# A nanobody against a helix and a strand edge

One small serine, on a helix of an antibiotic biosynthesis monooxygenase family protein, sat ringed by the side chains of a designed nanobody. That protein was the target for the candidates below. All structures and outcomes here were computed, not measured.

Target: MTQSESHVFRVDKFAVPDEARDEFLRQLLSKEDTIRAQPGFVQTFVLEQSSGPGEFNFVTIVEWENQDDFENARETIGALHERRNFDPQELFSRLGIEADIATYTQIDE

Starting nanobody: EVQLLESGGGEVQPGGSLRLSCAASGFTFSDLSMSWYRQAPGKQREWVSTITKNGNTTYAESVKGRFTISRDNAKNTLYLQMSSLRAEDTAVYYCARMADLWGGDEGPYRTVWGQGTLVTVKP

Backbone model:
């Protein structure tokens, strides 16, 4: 019986105040090339809410080939931020951005 | 299981002082940045101050020079020392722990808020 590794989807949901939108997007998009370069990267989506009463107005999705590649990428990106003295918790605090982060696997069928 | 509990609010005269505390549990407090926010009636919640895990502090312009954020990692407690209080400082004050997008397996994965403590500066 053959088992295949499931792709891993890192889904970040953000509640971004209107006045923080441009800075949030600039910071998010400035890191896109680094993420795309990581081993195991498949694709990414940056989504803005278009309707509905949901509390999160932005969602980002990054698909990875497997859990190990996701974990390695997270470590690599975290180390880069530390070298550049970038503190995402401070940024999000100052801008009033709330986040809800989880990983998912796709349900086939 | 993550909990933030604010205390120390109350009524005070203009020019007075109060010290707010936030007791934290359910996570490794010393590894994380912590913040204070406030919300006046009918207004959106606004950022007041942040202290990073390394002890660096930042403040909103409206409170700079009057408020001092601090932390006691041994007691898992965040503080806000408020002085020279004004009527416009009347609000419910919340402590918060923000998510860390590139934190390890332990997160934090979700922004967590306390229930708040009311500060009223009498006219």
């Amino acid at each position: 019986m053959t088992q295949s590794e499931s792709h891993v989807f890192r889904v970040d949901k953000f509640a971004v105040p209107d006045e923080a939108r441009d800075e949030f997007l600039r910071q998010l998009l400035s890191k896109e090339d680094t993420i795309r370069a990581q081993p195991g990267f498949v694709q990414t989506f940056v989504l803005e809410q278009s309707s509905g009463p949901g509390e999160f107005n932005f969602v980002t999705i990054v698909e990875w080939e497997n859990q190990d590649d996701f974990e390695n990428a997270r470590e690599t990106i975290g180390a880069l931020h530390e070298r550049r003295n970038f503190d995402p918790q401070e940024l999000f605090s100052r801008l009033g951005i709330e986040a809800d982060i989880a990983t998912y696997t796709q349900i086939d069928e | 299981e993550v909990q933030l509990l604010e205390s120390g609010g109350g009524e005070v005269q203009p020019g007075g002082s109060l010290r707010l505390s936030c007791a934290a549990s359910g996570f490794t407090f010393s590894d994380l940045s912590m913040s204070w926010y406030r919300q006046a009636p009918g207004k959106q919640r606004e950022w007041v101050s942040t202290i990073t895990k390394n002890g660096n502090t930042t403040y909103a312009e409206s409170v700079k020079g009057r408020f001092t954020i601090s932390r006691d990692n041994a007691k898992n407690t965040l503080y806000l020392q408020m002085s020279s209080l004004r009527a416009e400082d009347t609000a419910v004050y919340y402590c918060a722990r923000m998510a860390d997008l590139w934190g390890g397996d332990e997160g934090p994965y979700r922004t967590v808020w306390g229930q708040g403590t009311l500060v009223t500066v009498k006219p």

Numbering runs sequentially along each chain, without an antibody scheme. The serine was target S93, and it faced binder S35, Y37, W47 and M98. CDR3, the longest of the nanobody's binding loops, followed the target strand from E98 to I101.

## CDR1 and the neighbouring loops

L to Y at position 32, with G to T at position 104, yielded a binder predicted to grip far less firmly than the start, the initial working design. Binder L32 had only grazed target Q89, as G104 had target R74. The candidate could not be placed reliably, so no new contacts explained the loss.

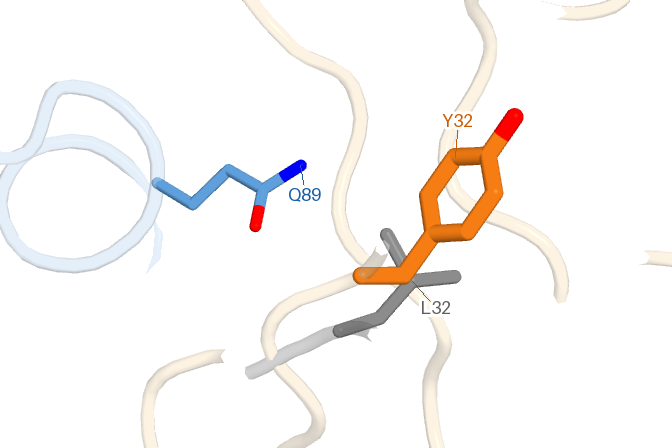
L to Y at position 32 beside target Q89, with the old side chain gray, the new one orange and the target blue. Here and below, any dashes link polar atoms that lie close in one sampled model; the text follows the consensus of the predictions, so the two can differ.

As for L to F at position 32 alone, predicted binding ended up far worse, again without a dependable structure. Since the leucine hardly met the target, both aromatic rings may have disturbed the shape of CDR1 itself.

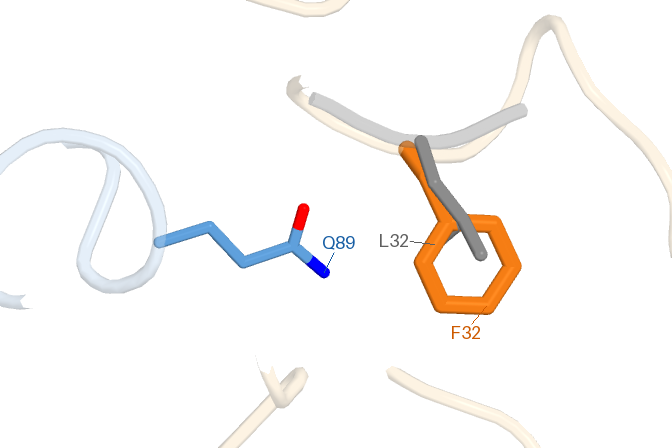
L to F at position 32 beside target Q89.

When L to Y at position 32 came with L to A at position 101, computed binding fell sharply and the placement was uncertain. Binder L101 had rested against target F14, F92 and I101, a greasy patch that alanine would probably underfill, although the tyrosine alone might have sufficed to do the damage.

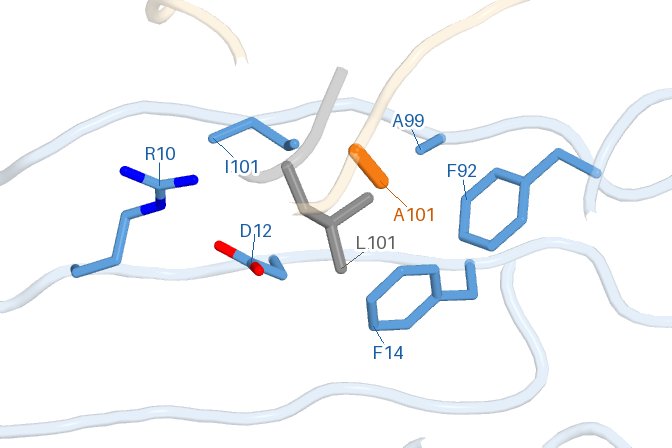
L to A at position 101 among target R10, D12, F14, F92, A99 and I101.

In the candidate with A to I at position 99 and R to F at position 110, modelled recognition was far poorer. Binder A99 had leaned on target A99, while R110 had brushed target A99 and D100. No trustworthy complex emerged to separate the edits.

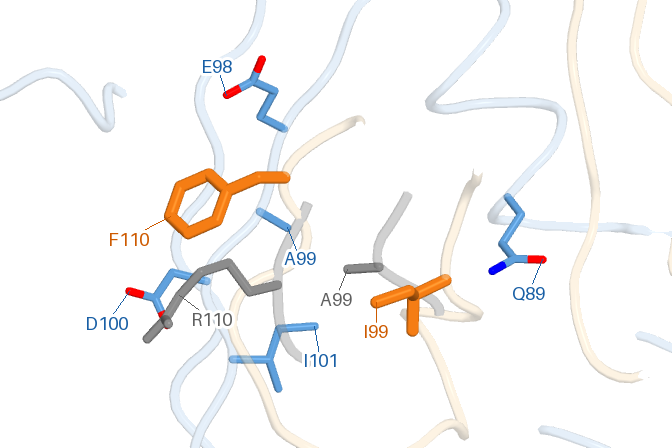
A to I at position 99 and R to F at position 110, near target Q89 and E98 to I101.

With T to A at position 52 and A to S at position 99, the binder was expected to hold far less tightly. The old residues had touched target E90 and A99, respectively, but the new arrangement was too uncertain to interpret.

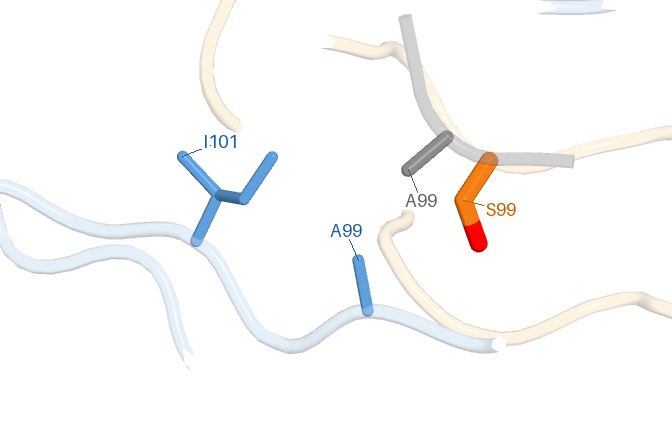
A to S at position 99 beside target A99 and I101.

S to T at position 35 gave a predicted grip about as firm as before. Threonine kept the hydrogen bond to target S93 and added some packing, suggesting that either small hydroxyl side chain served. The start remained the working design.

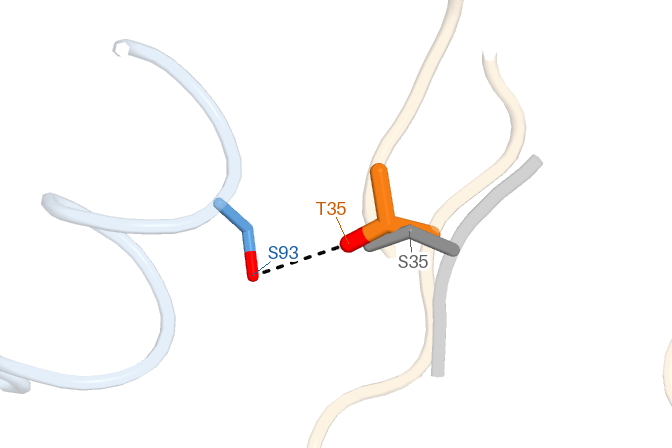
S to T at position 35 beside target S93.

## CDR3 and the strand edge

As for L to Y at position 101 with Y to F at position 109, predicted binding ended up better, and both edits were carried forward. Binder Y101 kept the leucine's contacts with target R10, F92 and I101 but left F14. Binder F109 retained both packing and a backbone hydrogen bond with target I101. These contacts did not explain the gain.

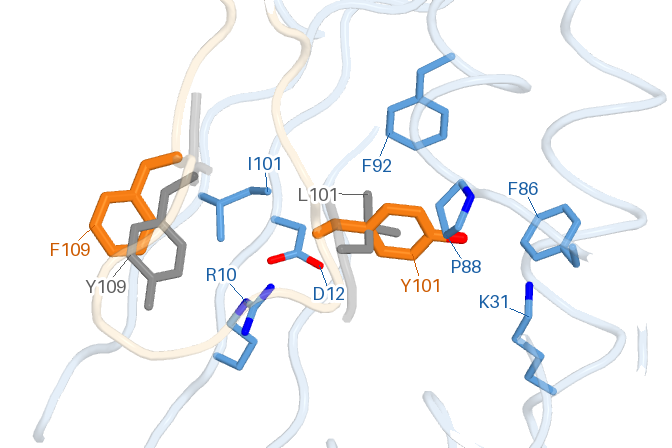
L to Y at position 101 and Y to F at position 109, among target R10, D12, P88, F92 and I101.

After K to N at position 53 and F to S at position 109, computed binding dropped steeply, and neither edit was kept. Binder S109 still held target I101, but N53 gave up the lysine's salt bridge to target E82. The missing charge pair was a plausible, unisolated cause.

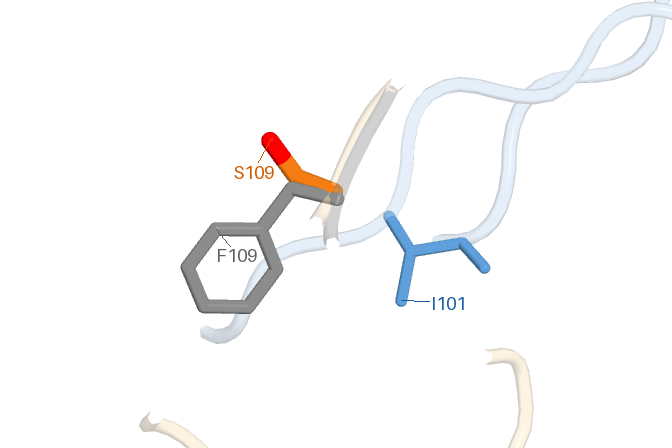
F to S at position 109 beside target I101.

In the candidate with G to K at position 104, modelled recognition was better, making it the working design. Where glycine had skimmed target R74, the lysine's backbone formed a hydrogen bond to it. Binder M98 also reached target F92, and W102 reached target F70, though Y101 lost its bond to target R10. Since lysine and arginine share a charge, a shift in the loop seemed likelier than side-chain attraction.

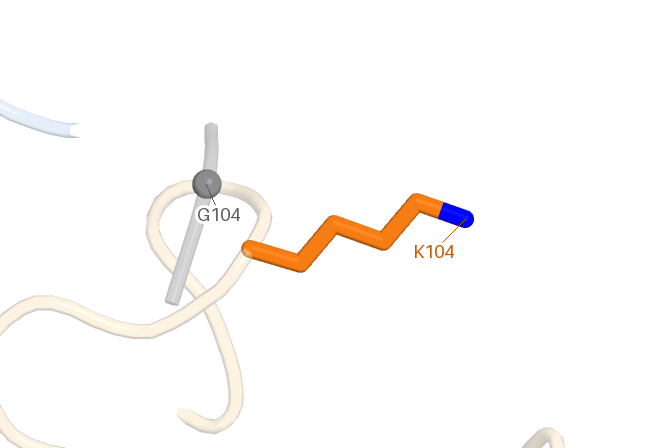
G to K at position 104, with the old binder overlaid on the new pose and no target residue near enough to draw.

With E to D at position 106, the binder was predicted to hold about as tightly, and the edit was left behind. The shorter acid turned a faint contact with target R74 into a salt bridge, perhaps offset by binder K104 losing its bond to that arginine.

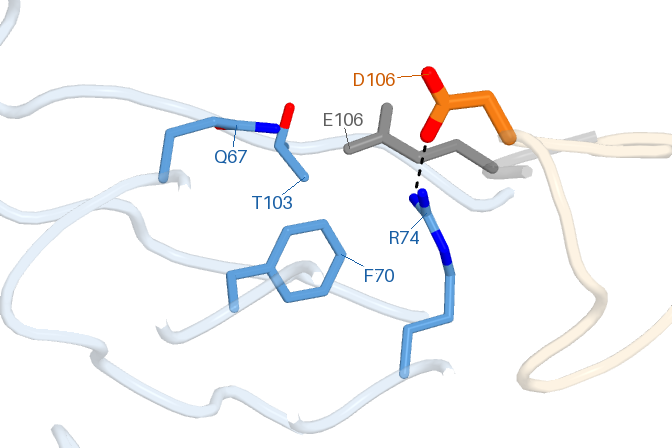
E to D at position 106 near target Q67, F70, R74 and T103.

M to I at position 34, with F to A at position 109, yielded a firmer predicted grip, and both joined the working design. Neither residue at position 34 touched the target steadily. Binder A109 kept the packing and backbone bond with target I101, so that pairing apparently needed no ring. Elsewhere, binder N54 gained a hydrogen bond to target E82, and binder A99 and Y101 settled against target I101, while some other CDR3 contacts lapsed. Neither edit could be credited alone.

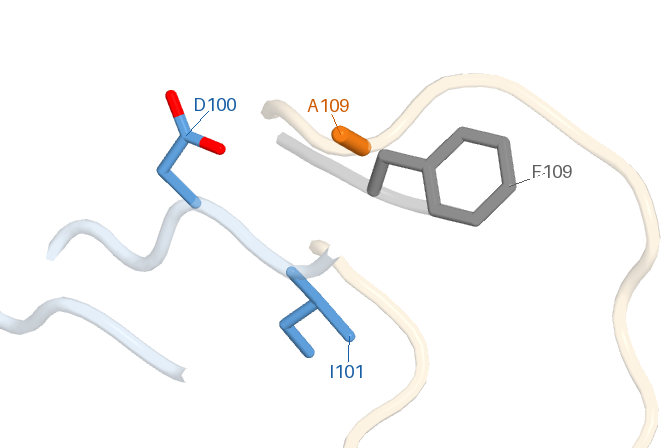
F to A at position 109 beside target D100 and I101.

## The charged rim and the CDR3 tip

As for K to S at position 53 with A to F at position 109, predicted binding ended up far worse. The salt bridge to target E82 vanished again, along with binder N54's bond to it and binder R110's bridge to target E55. Binder F109 kept only the backbone bond to target I101. Phenylalanine had been tolerated earlier, which pointed suspicion toward the lost lysine.

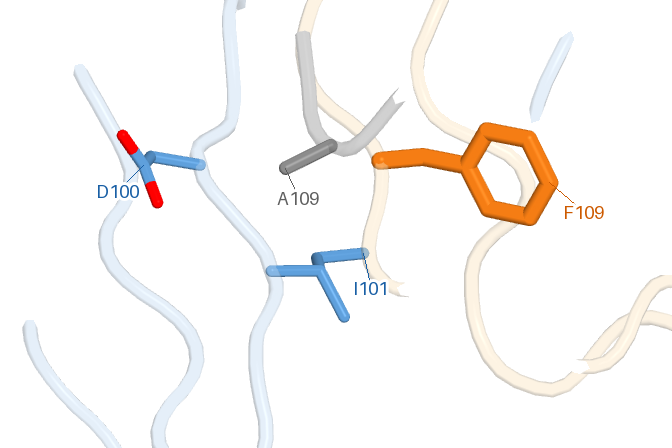
A to F at position 109 beside target D100 and I101.

After G to M at position 103 and T to N at position 111, computed binding went far down. Methionine engaged target F70 and R74 where glycine had made little contact, but binder Y101 slipped from target I101 and W102 from target R74. Binder N111 still hydrogen-bonded to target E98 but lacked threonine's backbone bond. The new contacts may have come at the expense of the loop's fit.

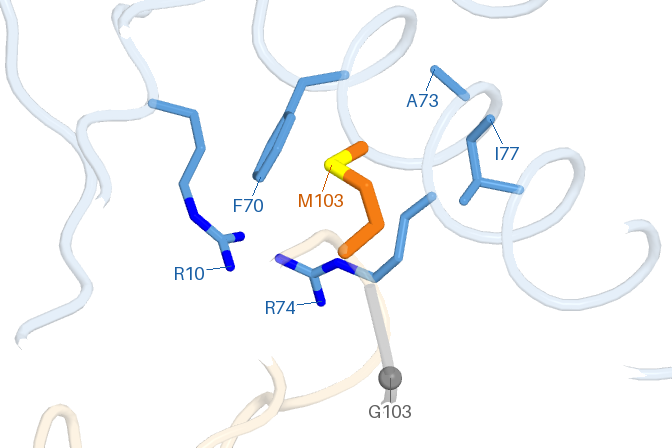
G to M at position 103 near target R10, F70, A73, R74 and I77, with the old binder overlaid on the new pose.

In the candidate with G to Y at position 103 and R to S at position 110, modelled recognition was far poorer. Binder R110 had formed salt bridges with target E55, E98 and D100 and lain against F56. Short, neutral serine did none of this, and the tyrosine's new contact with target I101 apparently could not compensate. Losing the flexible glycine may also have hurt.

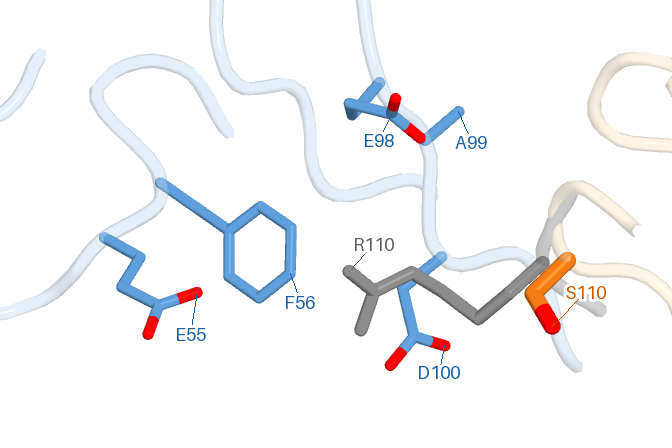
R to S at position 110 among target E55, F56, E98, A99 and D100.

## The hydrophobic centre

With A to T at position 99 and W to L at position 102, the binder was expected to hold less tightly. The broad ring of binder W102 had spanned target I35, R74, I77 and H81, whereas leucine reached only R74 and G78. Binder T99 gained a hydrogen bond to the backbone of target A99 but left I101. Reduced hydrophobic coverage at either position could have explained the decline.

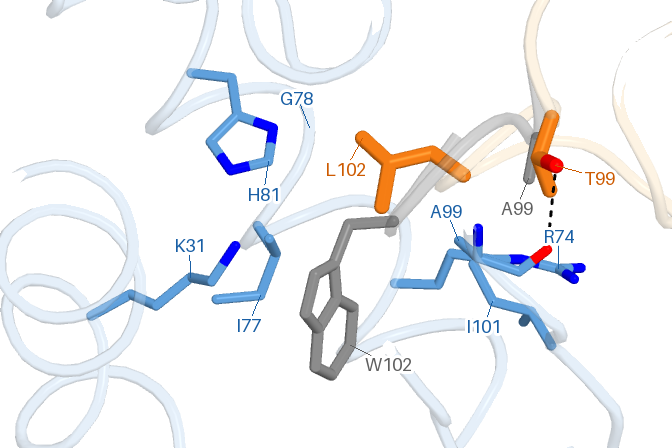
W to L at position 102 and A to T at position 99, near target R74, I77, G78, H81, A99 and I101.

M to T at position 98 gave about the same predicted grip and was not adopted. Threonine no longer pressed against target Q89, but kept the backbone bond to it and still touched F92 and S93, so methionine's length seemed dispensable.

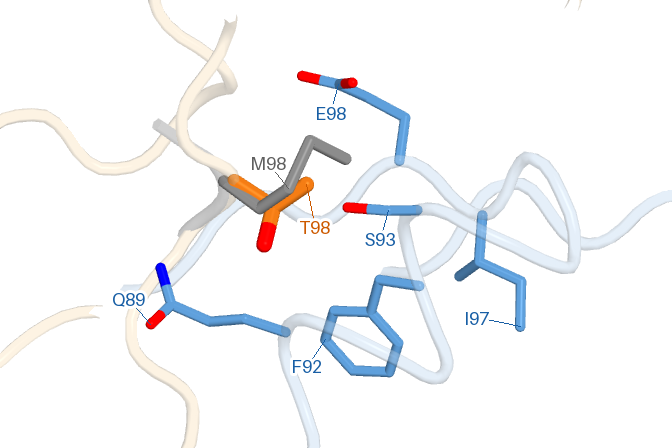
M to T at position 98 among target Q89, F92, S93, I97 and E98.

## The whole interface

The best design overall carried M to I at position 34, L to Y at position 101, G to K at position 104 and Y to A at position 109. It was predicted to bind far better than the start, with a confidently modelled interface.

Final nanobody: EVQLLESGGGEVQPGGSLRLSCAASGFTFSDLSISWYRQAPGKQREWVSTITKNGNTTYAESVKGRFTISRDNAKNTLYLQMSSLRAEDTAVYYCARMADYWGKDEGPARTVWGQGTLVTVKP

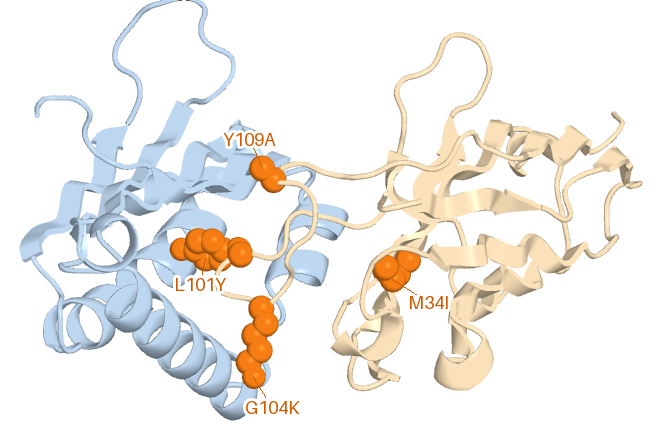
The final complex, with the target pale blue, the binder pale orange and the side chains that differ from the start as orange spheres.

The predictions favored a binder that held helix and strand together. Binder S33, S35, Y37, W47, T50, T52, T58 and M98 covered the target from D87 to R94, with threonine tolerated at positions 35 and 98. Large aromatics at binder positions 101 and 102 covered the patches around target F92 and I77. Along the strand, alanine sufficed at binder position 109, and T111 hydrogen-bonded to target E98.

They also favored positive charge opposite the target's acids: binder K53 facing E82, and binder R110 facing E55, E98 and D100. Lysine outperformed glycine at position 104. The predictions disfavored aromatics at position 32 and, on evidence from paired edits only, removing binder K53 or R110, shrinking W102, or enlarging A99 or G103.